Q: The target is a secreted protein from Pseudomonadota, possibly a single domain of it: MRILPSLVLAAGLLSGSAAWADPVPADKMDYVGNWQGKDMQLSLSKEGKVEYKRGRPNDQVNLSIDLKGFKGNNFEAGVAFVRTTFVVSKPPHREDGKWKMTVDGVELTRAD

The starting minibinder is: SRQAIKQEIKEIREDKPEIVPLEDALFALLRRVKRALRAAQRAGDNSQKGKDLREALKEGIIAIFIELKALFVQYTALSEEEERLEALL

A: All structures and outcomes here are computed predictions rather than measurements, and real binding may differ.

Q: What does E to I at position 59, in the binder's second helix, do?

A: This mutant is predicted to bind far better and becomes the reference. The glutamate has no steady partner, whereas isoleucine rests against F81 in a target loop. Covering that aromatic ring probably helps, though the binder also shifts and other contacts rearrange.

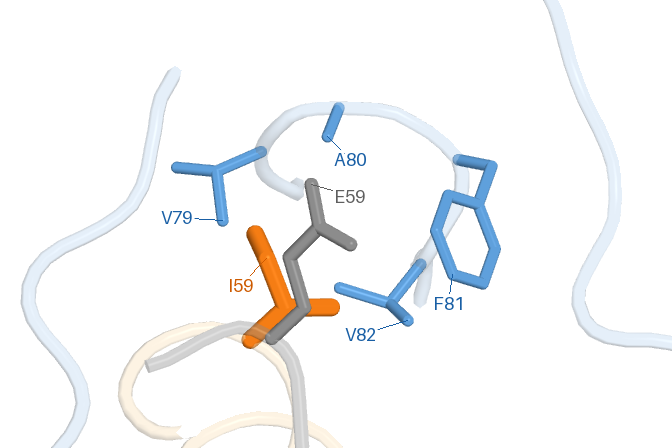
E to I at position 59 near target F81 and V82, with the old binder overlaid on the new pose, the old side chain gray, the new orange and target residues blue. These views use one predicted model apiece and draw its polar contacts as dashes; the description keeps to bonds found in a majority of the models.

Q: And E to R at position 11, in the first helix?

A: Predicted affinity is essentially unchanged, so the reference stays. The glutamate only grazes target R2, and arginine finds no lasting contact.

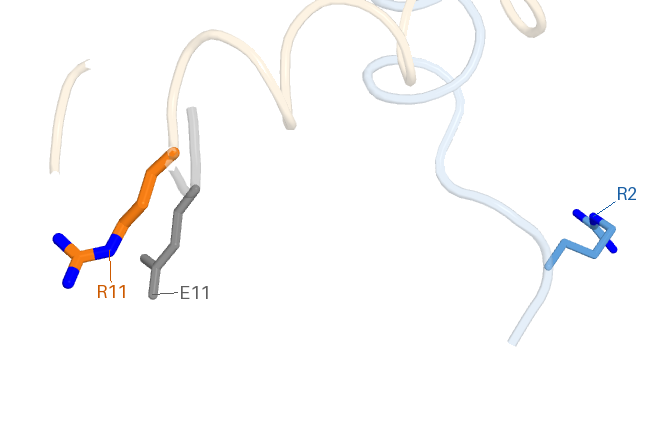
E to R at position 11, with target R2.

Q: What about L to I at position 68, in the second helix?

A: The substitution is expected to enhance affinity and is carried forward. Both side chains lie against target V61, so the contacts alone do not explain the gain.

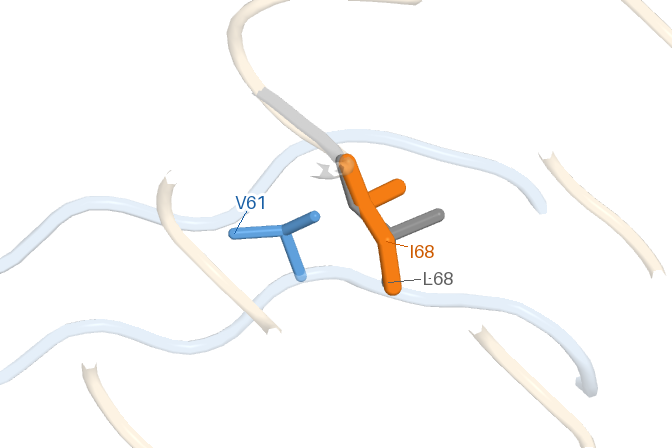
L to I at position 68, with target V61.

Q: Suppose I to A at position 59 comes with T to D at position 76, along the same helix?

A: The pair is predicted to bind far worse and is dropped. Alanine no longer reaches target F81. Aspartate trades threonine's hydrogen bond to target R54 for a salt bridge and loses the contact with target G105. Either substitution could be responsible.

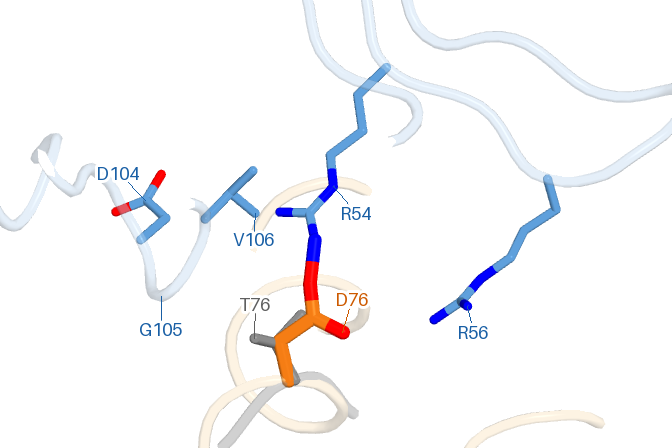
T to D at position 76, with target R54, D104 and G105.

Q: How does T to W at position 76 fare alone?

A: It is expected to reduce affinity, so threonine stays. Tryptophan lies against target D104 and G105 but gives up the hydrogen bond to R54, while binder F72 loses target G55. A small polar side chain seems to fit better here.

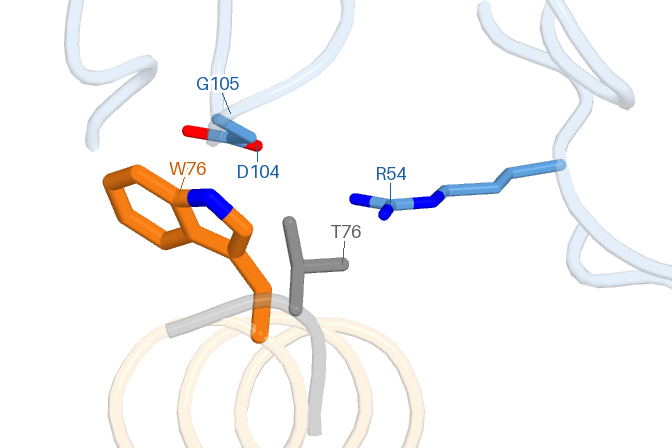
T to W at position 76, with target R54, D104 and G105.

Q: What of F to P at position 72 with E to H at position 80, both in the second helix?

A: This mutant is predicted to bind much worse than the reference. Phenylalanine covers target R54, G55 and V61, while proline keeps only R54. Histidine loses a faint touch on target G105, and binder T76 loses its contacts, although others form elsewhere. Proline tends to disrupt helices, making it the likelier cause, but it is not tested alone.

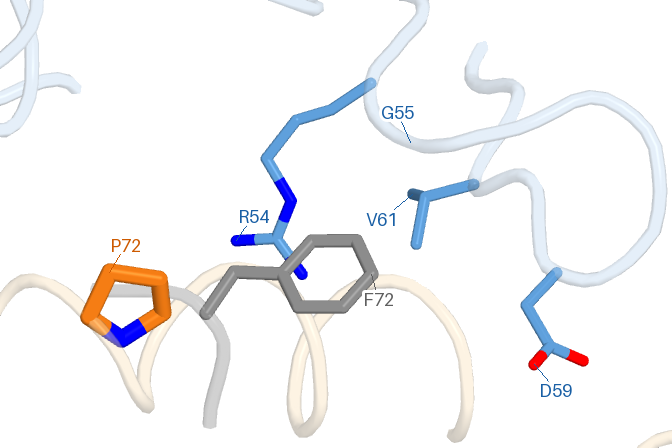
F to P at position 72, with target R54, G55 and V61.

Q: And K to M at position 69, in that helix?

A: That is expected to reduce affinity sharply, and lysine is kept. Lysine lies against target Y52, T84 and F86, hydrogen-bonds to T84 and the T85 backbone, and forms a salt bridge with D104. Methionine, lacking the charged tip, holds no steady contact, and the binder sits differently. The lysine appears to be an anchor.

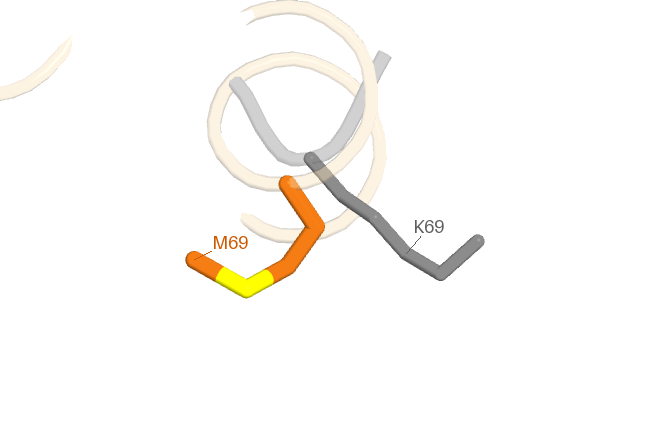
K to M at position 69, with the old binder overlaid on the new pose and no target residue close enough to draw.

Q: What happens with F to L at position 27, in the first helix?

A: The mutant is predicted to bind worse and is set aside. Phenylalanine rests on target D59 and Q60, leucine on D59 and V61. The binder shifts, gaining salt bridges to target R56 but pulling its own I66 off target L63 and V82, which may be the greater cost.

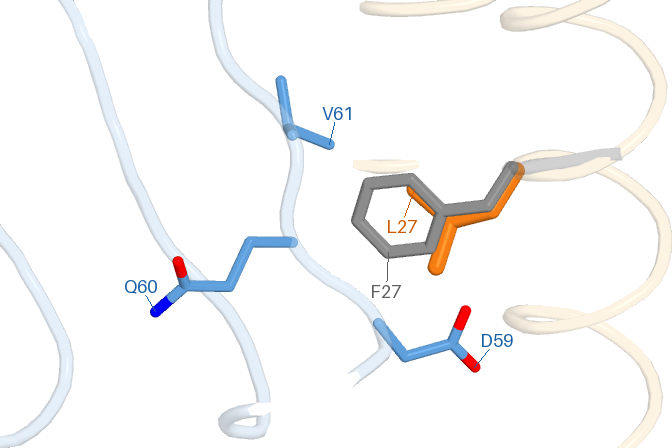
F to L at position 27 near target D59, Q60 and V61, with the old binder overlaid on the new pose.

Q: How about I to L at position 62, in the second helix?

A: Leucine is predicted to bind far worse, so the reference stands. It adds target G78 and V82 to isoleucine's contact with V79, but the binder moves: its F65 loses target N62, and its I66 loses target L63 and V82. The different branching may unsettle these neighbours.

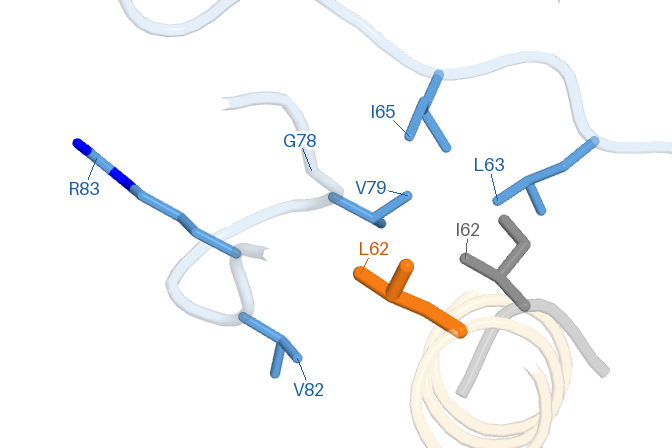
I to L at position 62, with target G78, V79 and V82.

Q: And F to S at position 27?

A: This substitution is expected to reduce affinity and is not kept. Serine only brushes target D59 and V61, where the ring covers D59 and Q60. Again the binder shifts and its I66 loses contacts, suggesting that a large side chain at 27 steadies the pose.

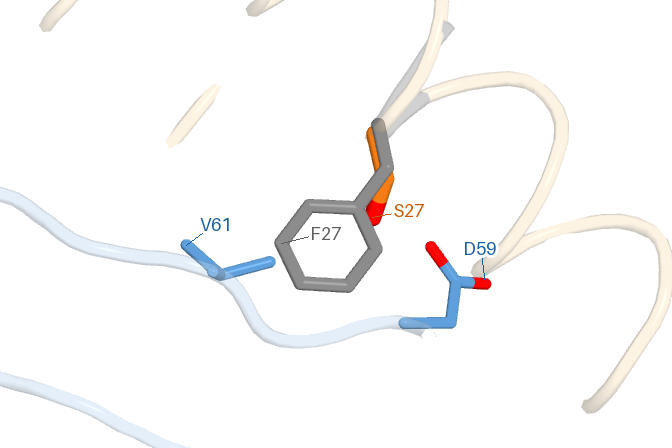
F to S at position 27 near target D59 and V61, with the old binder overlaid on the new pose.

Q: What does K to R at position 69 do?

A: With arginine the design is predicted to bind worse, so lysine remains. The hydrogen bonds and the salt bridge to target D104 survive, but packing against target T84 is lost. Shape seems to matter as well as charge.

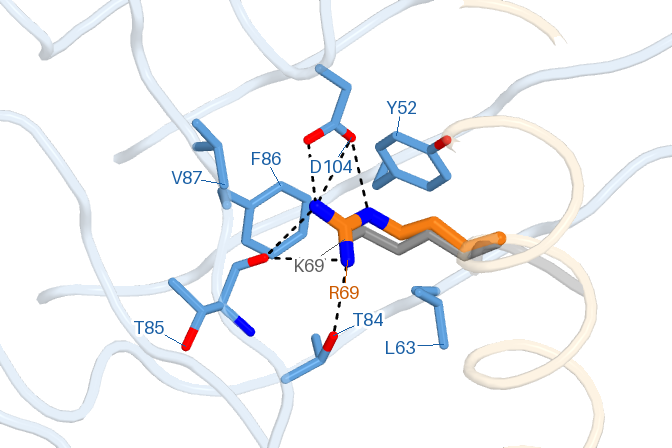
K to R at position 69, with target Y52, T84, T85, F86 and D104.

Q: What about F to R at position 27 together with E to H at position 80?

A: The mutant is predicted to bind about as well as the reference, which stays. Arginine loses target Q60 but meets D59 through packing, a salt bridge and a backbone hydrogen bond. Histidine rests on target G105 and hydrogen-bonds to its backbone, where glutamate merely grazes it. These contacts may offset losing the ring, though their effects cannot be separated.

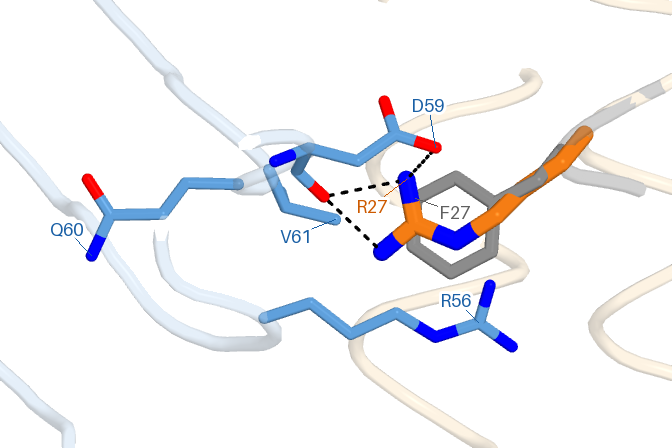
F to R at position 27, with target R56, D59 and Q60.

Q: And E to D at position 80?

A: Expected affinity hardly changes, and glutamate is retained. Both acids only skim target G105.

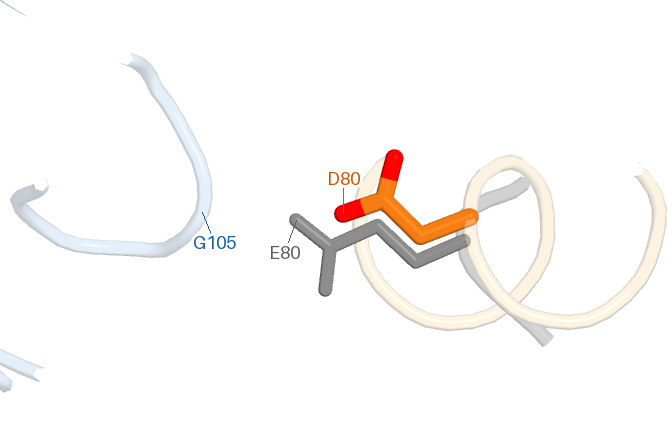
E to D at position 80, with target G105.

Q: What comes of G to R at position 60 with F to Q at position 65, both in the second helix?

A: Together they are expected to enhance affinity, giving a new reference. Glutamine keeps phenylalanine's contacts with target V61 and L63, and hydrogen-bonds to the N62 backbone instead of packing against that residue. Position 60 has no steady contact either way, though arginine favors a helix more than glycine does. Either could contribute.

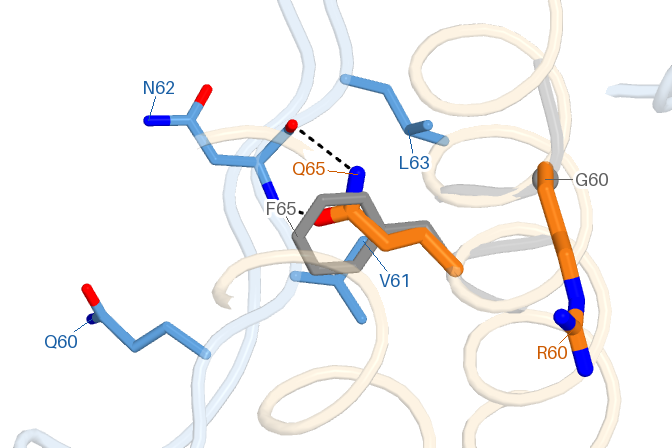
F to Q at position 65 and G to R at position 60, with target V61, N62 and L63.

Q: How does I to L at position 62 fare on this reference?

A: Now it is predicted to bind about equally well, and isoleucine stays. Leucine keeps target V79 and picks up V82, which binder I66 loses. The earlier penalty apparently depends on the surroundings, perhaps the bulky phenylalanine at binder position 65.

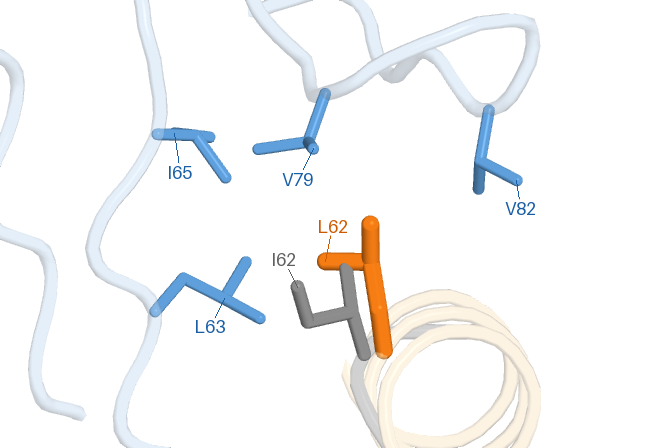
I to L at position 62, with target L63, V79 and V82.

Q: And E to Y at position 80?

A: No real change in affinity is expected, so the reference holds. Tyrosine loses the marginal contact with target G105, which seems to matter little.

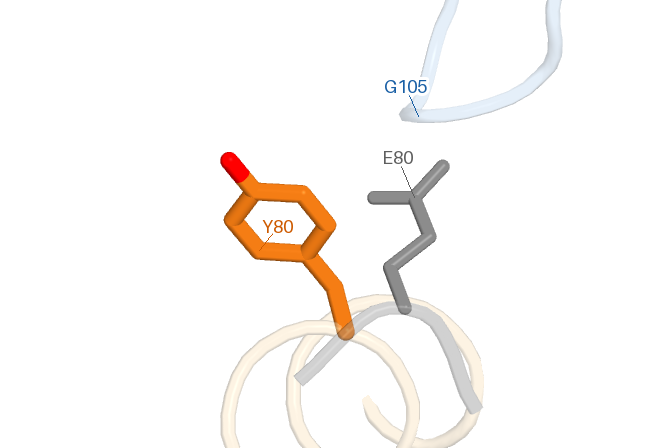
E to Y at position 80, with target G105.

Q: Which design ranks highest overall?

A: The one carrying I59, R60, Q65 and I68, which has a confidently modelled interface and is predicted to bind far better than the start: SRQAIKQEIKEIREDKPEIVPLEDALFALLRRVKRALRAAQRAGDNSQKGKDLREALKIRIIAIQIEIKALFVQYTALSEEEERLEALL

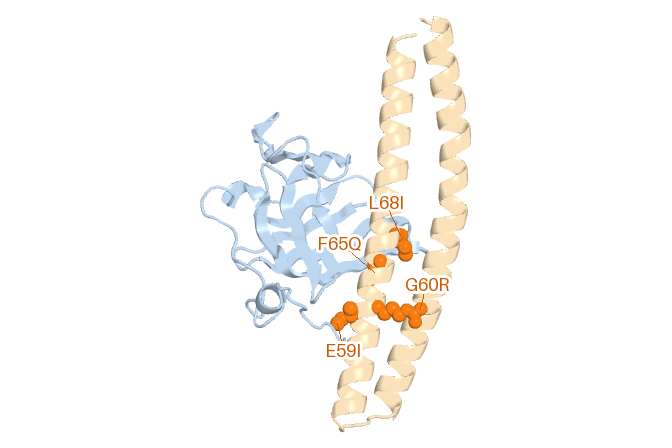
The final complex, with the target pale blue, the binder pale orange and side chains that differ from the start as orange spheres.

Q: What does this target want from a binder?

A: The predictions favor a second helix with isoleucines at 59, 62, 66 and 68, covering the target's hydrophobic F81, V79, V82, L63 and V61. They also favor specific polar partners: lysine at 69 for target T84, T85 and D104, and threonine at 76 for target R54. Glutamine at 65 reaches the target's N62 backbone, though its benefit is seen only alongside binder R60.

Large side chains complete the modelled interface, with binder F72 over target R54, G55 and V61, and binder F27 and R31 meeting target D59. Binder positions 11 and 80 appear tolerant. The predictions argue against replacing lysine at 69, shrinking 27 or placing tryptophan at 76, and less directly against alanine at 59, aspartate at 76 and proline at 72. Even leucine for isoleucine at 62 can be costly, depending on its neighbours.